# Mutating a nanobody against a Veillonella replication-associated protein

The target was the replication-associated protein ORF2/G2P domain-containing protein from Veillonella.

Target sequence: MRKRKIIKSKNMTEIYDSLFIRSYQGTGKKPRLPKRKPTAEEVKKNNLRMAKAKLRMLIDNNFREDDYYLTLTFKMELAPEESKKAIQKFVRDLRKQYKKAEKELKYIYIAEEKGRLHFHMLVNREIELTTAMMRKLWPYGFTEIKYYRGAAEDAIKMAEYFTKERTINEDEKNEPRVFKRTWVKSNNVQPPEAKVKILKATEWKREVNIPNGYYLDKDSYWEGINNAGYPFRFYRLIKIRGPMIE

Starting nanobody, numbered sequentially along the chain: QVQLQESGGGLVQPGGSLRLSCAASGFTYRTLGMSWVRQAPGEGREWVSYIEVADGATYYADSVKGRFTIARDNVKNTLYLLMDSLKSDDTAVYYCARSSTISTNLESDDLFDVWGQGTQVTVSS

Predicted starting complex, target first:
Amino acid sequence: MRKRKIIKSKNMTEIYDSLFIRSYQGTGKKPRLPKRKPTAEEVKKNNLRMAKAKLRMLIDNNFREDDYYLTLTFKMELAPEESKKAIQKFVRDLRKQYKKAEKELKYIYIAEEKGRLHFHMLVNREIELTTAMMRKLWPYGFTEIKYYRGAAEDAIKMAEYFTKERTINEDEKNEPRVFKRTWVKSNNVQPPEAKVKILKATEWKREVNIPNGYYLDKDSYWEGINNAGYPFRFYRLIKIRGPMIE
Amino acid sequence: QVQLQESGGGLVQPGGSLRLSCAASGFTYRTLGMSWVRQAPGEGREWVSYIEVADGATYYADSVKGRFTIARDNVKNTLYLLMDSLKSDDTAVYYCARSSTISTNLESDDLFDVWGQGTQVTVSS
Repeated sequence: MRKRKIIKSKNMTEIYDSLFIRSYQGTGKKPRLPKRKPTAEEVKKNNLRMAKAKLRMLIDNNFREDDYYLTLTFKMELAPEESKKAIQKFVRDLRKQYKKAEKELKYIYIAEEKGRLHFHMLVNREIELTTAMMRKLWPYGFTEIKYYRGAAEDAIKMAEYFTKERTINEDEKNEPRVFKRTWVKSNNVQPPEAKVKILKATEWKREVNIPNGYYLDKDSYWEGINNAGYPFRFYRLIKIRGPMIE
Repeated sequence: QVQLQESGGGLVQPGGSLRLSCAASGFTYRTLGMSWVRQAPGEGREWVSYIEVADGATYYADSVKGRFTIARDNVKNTLYLLMDSLKSDDTAVYYCARSSTISTNLESDDLFDVWGQGTQVTVSS
């Protein structure tokens, strides 16, 4: 049997196929699968792929064109614990601004510790963010605000950049990590619901079925062994957009 | 895409006044702010003034505060710099610039992604 997991967000659909051998009545024959134990390197790559997938689906499912992309920087380095308190206070104070407008804040932020620490943050646009507000809310340095473009490529690239092994694994030789999680989000930022299908066929063709209104992201396709040691396939379908005016 | 064209520069005596204009043509959505930036001969660029689209808030460098006024006409899609009490130190090429970024660091040139070609202002007796 084959297990197909389908995850659909605003701009993309991601397909996960794995071989599934379960509930065998047995005629005295052993199932041939799993074929082998994955190596430590394969497990590490799989975990990174899963982290990237989770983050891009959180982004694409919850943030839209013209939502806010923030960068928060420090004018002077702070002690690690004070840096953590700074971003936590910023989020609390920003939430108060949203509450005054009777709106709910949605956010994801990521600490970038390459070079001087700074934060990248997506925020839903329900109020107007201004220079004056940001100077009050973020007194530790500078803020930049851009519109989020809202394309599939943006969610994919952001998730790729912010889950790089370097961002996760800076801690071996130096101080303990200030930020152990890859991202921090509000509770109302949720992944899309997964649909799971059980298929009788134990094989898949390399050529995939592309439904109307989508095209295949050819660079997304991979096959390998999952953490349970079973053959596994992934590919991404990107929703075709109408003509863009830029 | 977006194109910016400055006008209104010229020669003026100390204590005089000028009005610079910056006409924006083409496409202007996702403009979050607009600035005037000047460059004197042999010097780097100096931020002069900024207007924020969202709330119309205006900001000025200390060197021009109280003498210069930035304004924007949303209907004509035109940015202005009204310059009063001009000094010889104000002699420069004045550039109009726009940003698709709001920044609390208004002096950073890296934030402006579209620039005009500039207009010369000369303050000389």

All structures and binding outcomes below were computed, and none was measured experimentally.

## Round 1: T104A

Thr104, in the binder's CDR3, lay against target Thr131, Met134 and Arg135 and hydrogen-bonded to Arg135 and the Thr143 backbone. The binder carrying T104A was predicted to underperform the starting sequence by a wide margin. No reliable pose emerged, probably because alanine lacks the hydroxyl and branched shape that fitted this site. Thr104 was retained.

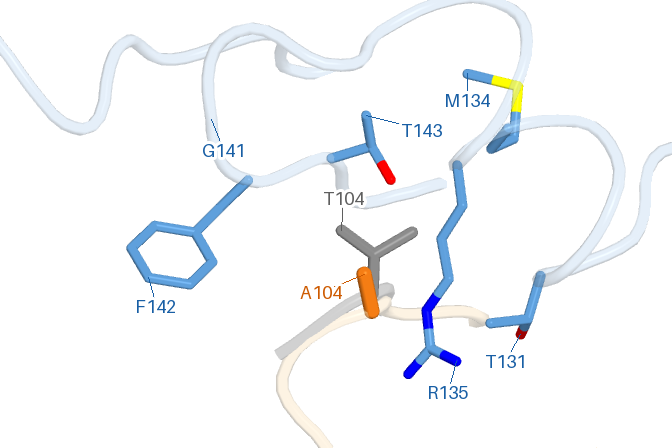
T104A beside target Thr131, Met134, Arg135 and Thr143, with the old side chain gray, the new one orange and target residues blue. Here and below, any dashes link polar atoms that lie close in one sampled model; some don't hold up in repeat predictions, and the text doesn't count them.

## Round 2: L111H

Leu111 in CDR3 had no stable contact with the target. With L111H in place, predicted binding improved, and this variant became the parent sequence. His111 made no stable contact either, although binder Tyr29 gained a hydrogen bond to target Asp66, so the benefit may have been indirect.

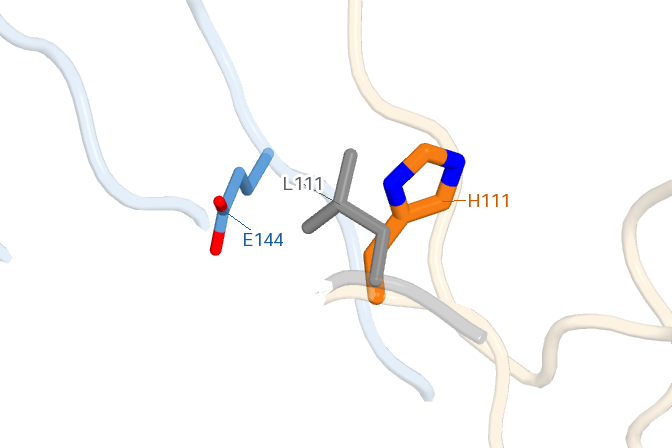
L111H beside target Glu144.

## Round 3: T101S

Thr101 in CDR3 rested against target Glu144 and Lys146. Following T101S, modelled affinity was roughly maintained. Serine kept both contacts and added a hydrogen bond to Glu144, which perhaps offset the loss of the methyl group. The mutation was not carried forward.

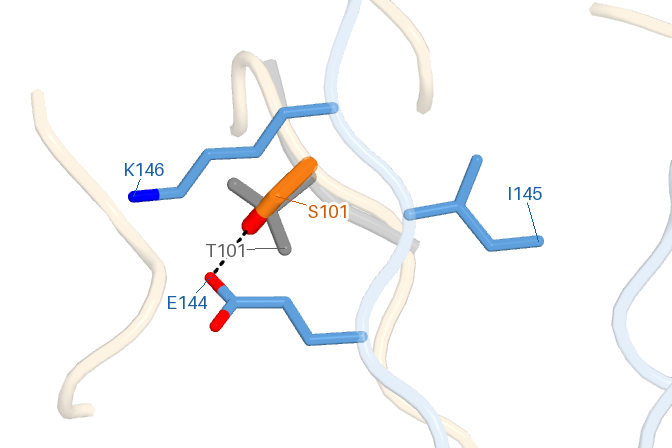
T101S beside target Glu144, Ile145 and Lys146.

## Round 4: S108N

Ser108 in CDR3 did not consistently touch the target. By the model's reckoning, the S108N variant was about as good a binder as the parent sequence. Asparagine found no partner either, and binder Ile102 lost its packing against target Ile145 at no evident cost. Ser108 stayed.

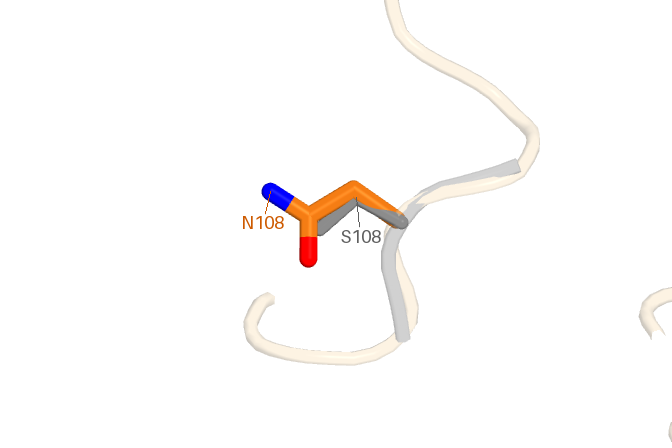
S108N, with no target residue near enough to draw.

## Round 5: E107P

Glu107 in CDR3 also lacked a stable target contact. Against the parent sequence, the E107P variant won on predicted affinity and was adopted. Proline itself did not engage the target, but binder Arg30 now packed against target Asp66, and binder Leu32 against target Lys146. Binder Tyr59 exchanged its contact with target Thr131 for a hydrogen bond to Arg135. Proline restricts the backbone and may have favored a useful loop shape.

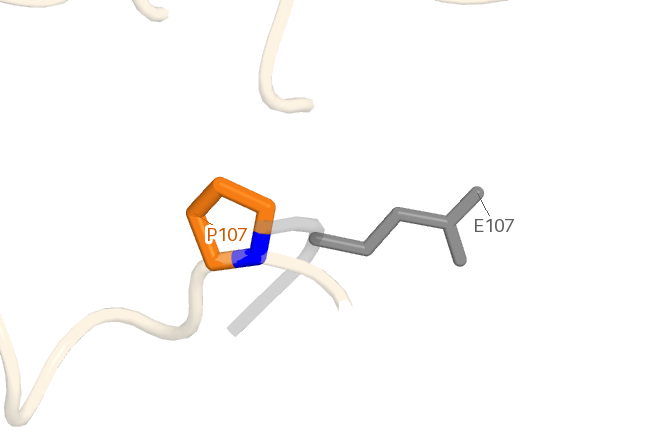
E107P, with the old binder laid onto the new pose and no target residue near enough to draw.

## Round 6: T101S

In the new parent sequence, Thr101 packed only against target Glu144. Under T101S, computed affinity this time moved downward, and threonine was kept. Serine made the same contacts with target Glu144 and Lys146 as in round 3, so these did not explain the decline. In neither background did the extra hydrogen bond improve the prediction.

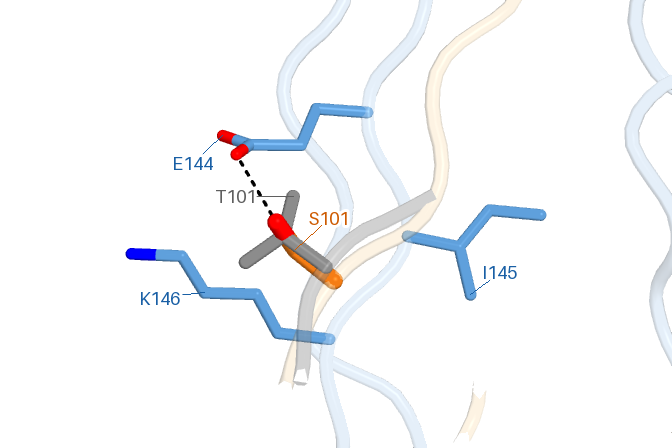
T101S in the Pro107 background, beside target Glu144, Ile145 and Lys146.

## Round 7: L32Y

Leu32 in CDR1 nestled against target Lys146 and Tyr147. The binder carrying L32Y fell far short of the parent sequence in predicted binding and was dropped. It could not be placed with confidence, suggesting that the space occupied by leucine did not accommodate a larger, rigid ring.

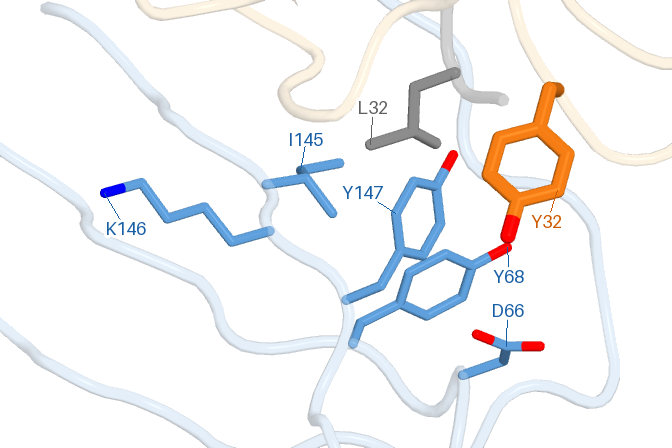
L32Y beside target Asp66, Tyr68, Ile145, Lys146 and Tyr147.

## Round 8: T31L+S99L

Thr31 in CDR1 only grazed target Tyr147, and Ser99 in CDR3 had no lasting target contact. With T31L+S99L in place, the nanobody was expected to bind better, and both mutations entered the parent sequence. Leu31 still only grazed Tyr147, and Leu99 gained no stable contact. Better packing within the binder was a possible cause, but neither mutation could be credited alone.

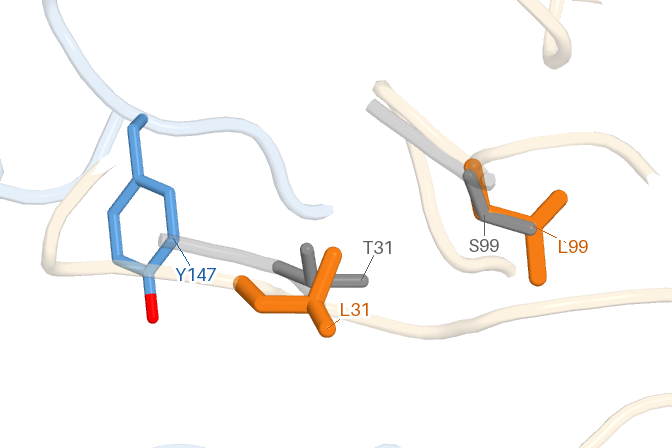
T31L+S99L with target Tyr147.

## Round 9: S103L

Ser103 in CDR3 hydrogen-bonded to the backbone of target Thr143. Following S103L, predicted affinity decreased sharply, and serine was retained. The variant had no dependable pose. A leucine side chain cannot form that bond, and its bulk may also have crowded the target strand.

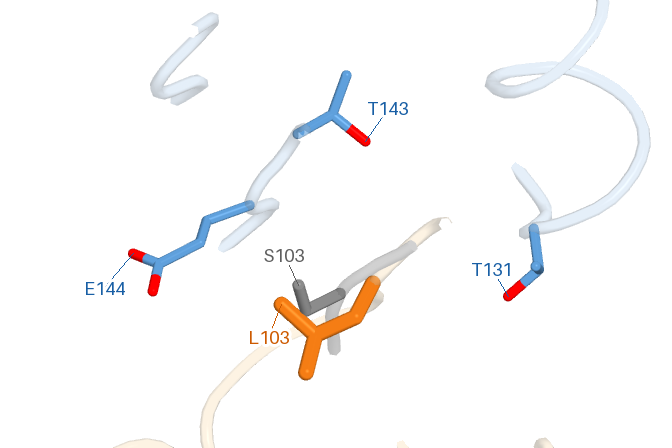
S103L beside target Thr131, Thr143 and Glu144.

## Round 10: Y59N

Tyr59 in CDR2 hydrogen-bonded to target Thr131 and Arg135 and leaned on the latter. The model judged the Y59N variant about as good a binder as the parent sequence. Asparagine merely brushed Arg135, implying that the tyrosine's contacts contributed little overall. The parent sequence was unchanged.

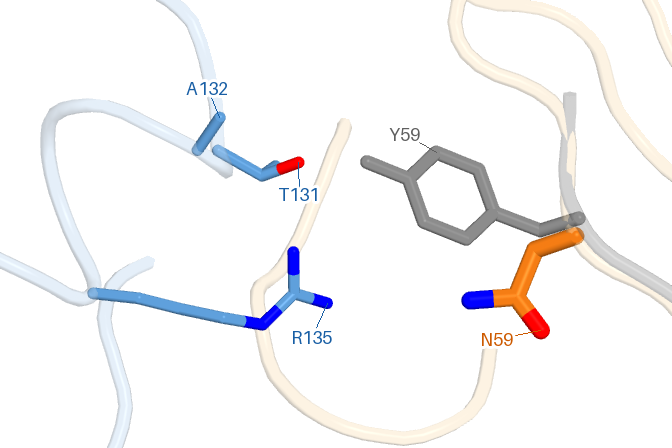
Y59N beside target Thr131, Ala132 and Arg135.

## Round 11: S100P+T104I

In CDR3, Ser100 lightly touched target Ile145, Lys146 and Tyr147, while Thr104 packed against target Thr131, Met134 and Arg135 and bonded to the Thr143 backbone. Against the parent sequence, S100P+T104I lost heavily on computed affinity and was discarded. No convincing pose remained. Losing the hydroxyl at position 104 would fit round 1, but proline could equally have distorted the loop.

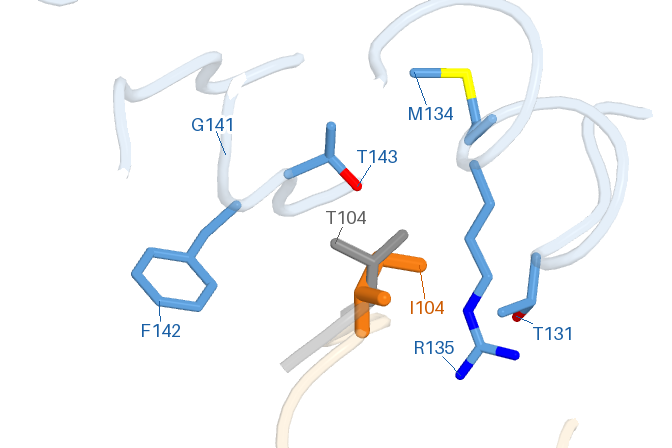
The T104I mutation beside target Thr131, Met134, Arg135 and Thr143.

## Round 12: L31S

Leu31 in CDR1 made only glancing contact with target Tyr147. Under L31S, predicted affinity hardly moved, and leucine stayed. Serine touched Tyr147 just as lightly. This tolerance hinted that S99L mattered more in round 8, although that mutation was never tested alone.

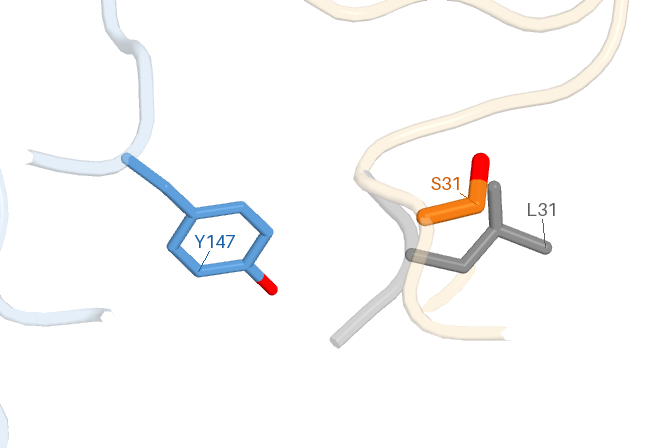
L31S beside target Tyr147.

## Round 13: Y29F+H111N

By this stage, Tyr29 in CDR1 had no stable target contact, whereas His111 in CDR3 hydrogen-bonded to target Glu144. The binder carrying Y29F+H111N greatly underperformed the parent sequence in modelled binding, and neither mutation was kept. Its pose was uncertain. The shorter asparagine may have failed to reach Glu144, but a structural role for the Tyr29 hydroxyl could not be excluded.

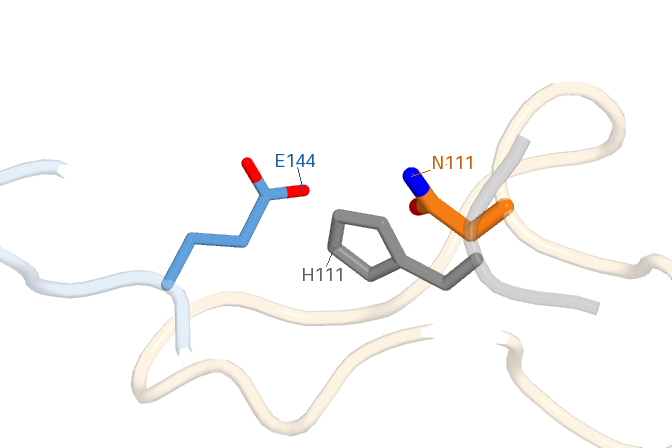
The H111N mutation beside target Glu144.

## Round 14: E52R

Glu52 in CDR2 sat against target Thr131 and hydrogen-bonded to both its backbone and its side chain. With E52R in place, the nanobody was predicted to bind far worse, so glutamate remained. Arginine only skimmed target Leu129, Thr130 and Thr131, and binder Asp55, Tyr59 and Ile102 lost contacts nearby. A carboxylate can accept hydrogen bonds from exposed backbone amides at the start of a helix, a likely role here that arginine could not fill.

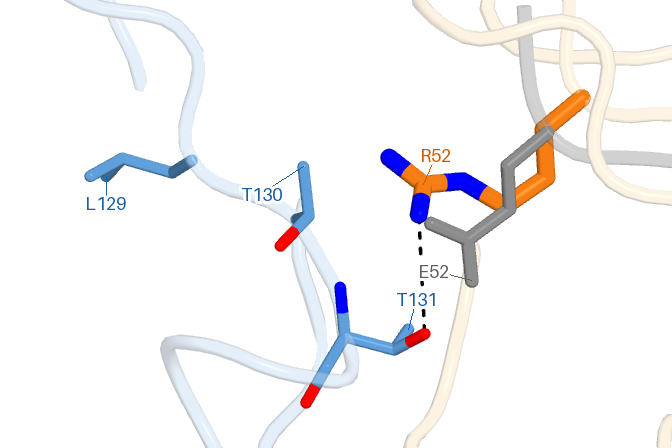
E52R beside target Leu129, Thr130 and Thr131.

## Round 15: I102L

Ile102 in CDR3 packed against target Thr131 and Ile145 and paired with the Ile145 backbone. By the model's reckoning, the I102L variant bound about as well as the parent sequence, which was kept. Leucine preserved the backbone bond but lost the packing, and binder Ser103 lost its bond to target Thr143. A new contact between binder Thr101 and target Lys146 may have partly compensated.

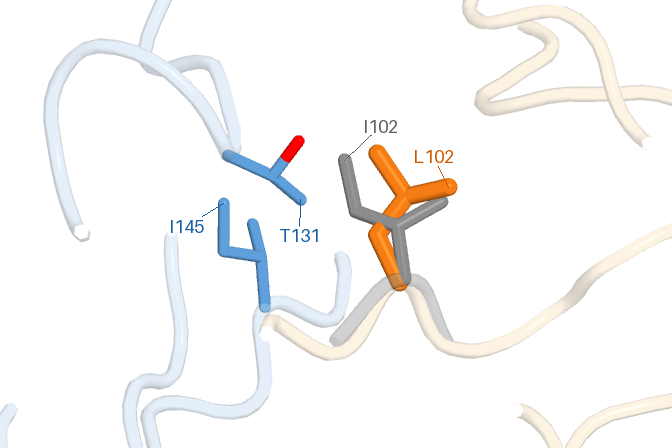
I102L beside target Thr131 and Ile145.

## Round 16: L32N

Leu32 in CDR1 now lay against target Ile145, Lys146 and Tyr147. The L32N variant lost to the parent sequence on predicted affinity by a large margin and was set aside. Asparagine scarcely reached Tyr147, and gains elsewhere, including a salt bridge from binder Arg98 to target Glu246, did not make up the difference. Together with L32Y, this suggested a need for a nonpolar side chain of moderate size.

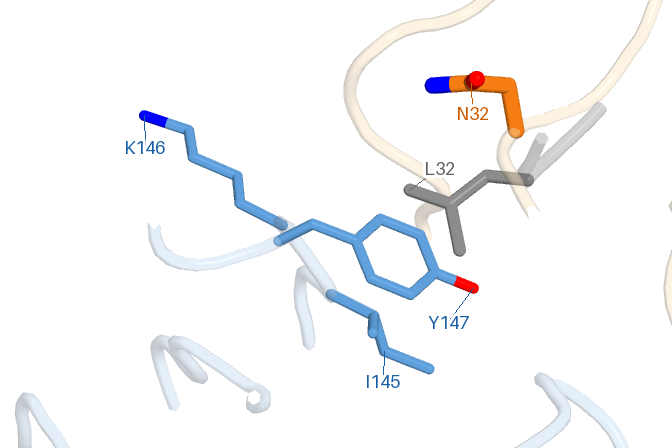
L32N beside target Ile145, Lys146 and Tyr147.

## Round 17: I102R

Binder Ile102 still contacted target Thr131 and Ile145. Following I102R, computed affinity decreased relative to the parent sequence, and isoleucine stayed. Arginine kept the Ile145 contacts, packed against target Thr130 and hydrogen-bonded to Thr131 and the Leu129 backbone. However, binder Tyr59 lost its hydrogen bonds, and binder Leu32 its contact with target Lys146. Since leucine was tolerated, the cost of partly burying a long, charged side chain may have outweighed the new bonds.

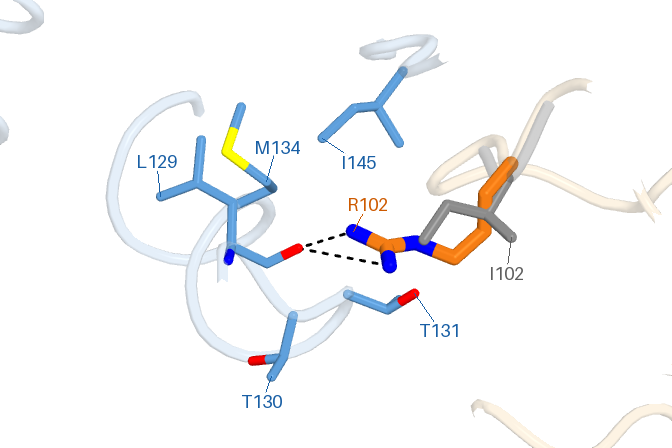
I102R beside target Leu129, Thr130, Thr131, Met134 and Ile145.

## The final design and what the target favored

The best design came from round 8 and carried T31L+S99L+E107P+L111H. It had a confidently modelled interface and was predicted to bind far better than the starting nanobody.

Final sequence: QVQLQESGGGLVQPGGSLRLSCAASGFTYRLLGMSWVRQAPGEGREWVSYIEVADGATYYADSVKGRFTIARDNVKNTLYLLMDSLKSDDTAVYYCARLSTISTNLPSDDHFDVWGQGTQVTVSS

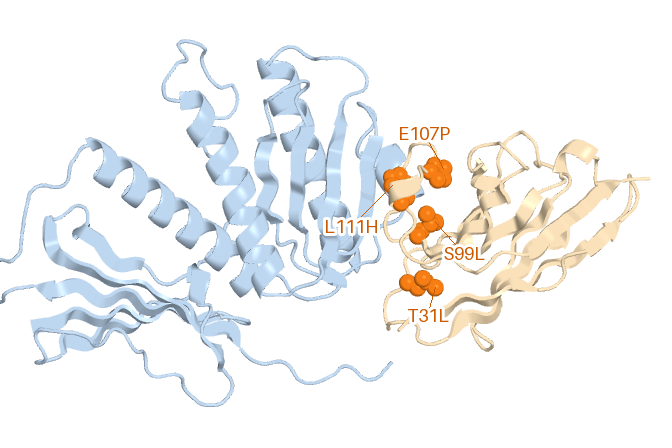
The whole final complex, with the target pale blue, the binder pale orange and the side chains changed by T31L+S99L+E107P+L111H as orange spheres.

The predictions favored a CDR3 that paired with the target backbone at Thr143 and Ile145 while touching the helix from Thr131 to Arg135. On the binder, this meant threonine at 101, an aliphatic residue at 102, and small hydroxyl-bearing residues at 103 and 104. Outside CDR3, they favored Leu32 against target residues 145 to 147 and a hydrogen-bond acceptor, Glu52, facing target Thr131. Binder His111 ended up bonded to target Glu144, although the value of that bond was never isolated.

The predicted gains all came from binder positions with little or no target contact when mutated, while positions 31, 59 and 108 tolerated the small polar replacements tried. The predictions argued against an aromatic or polar residue at 32, arginine at 52 or 102, leucine at 103 and alanine at 104, and against the pairs S100P+T104I and Y29F+H111N.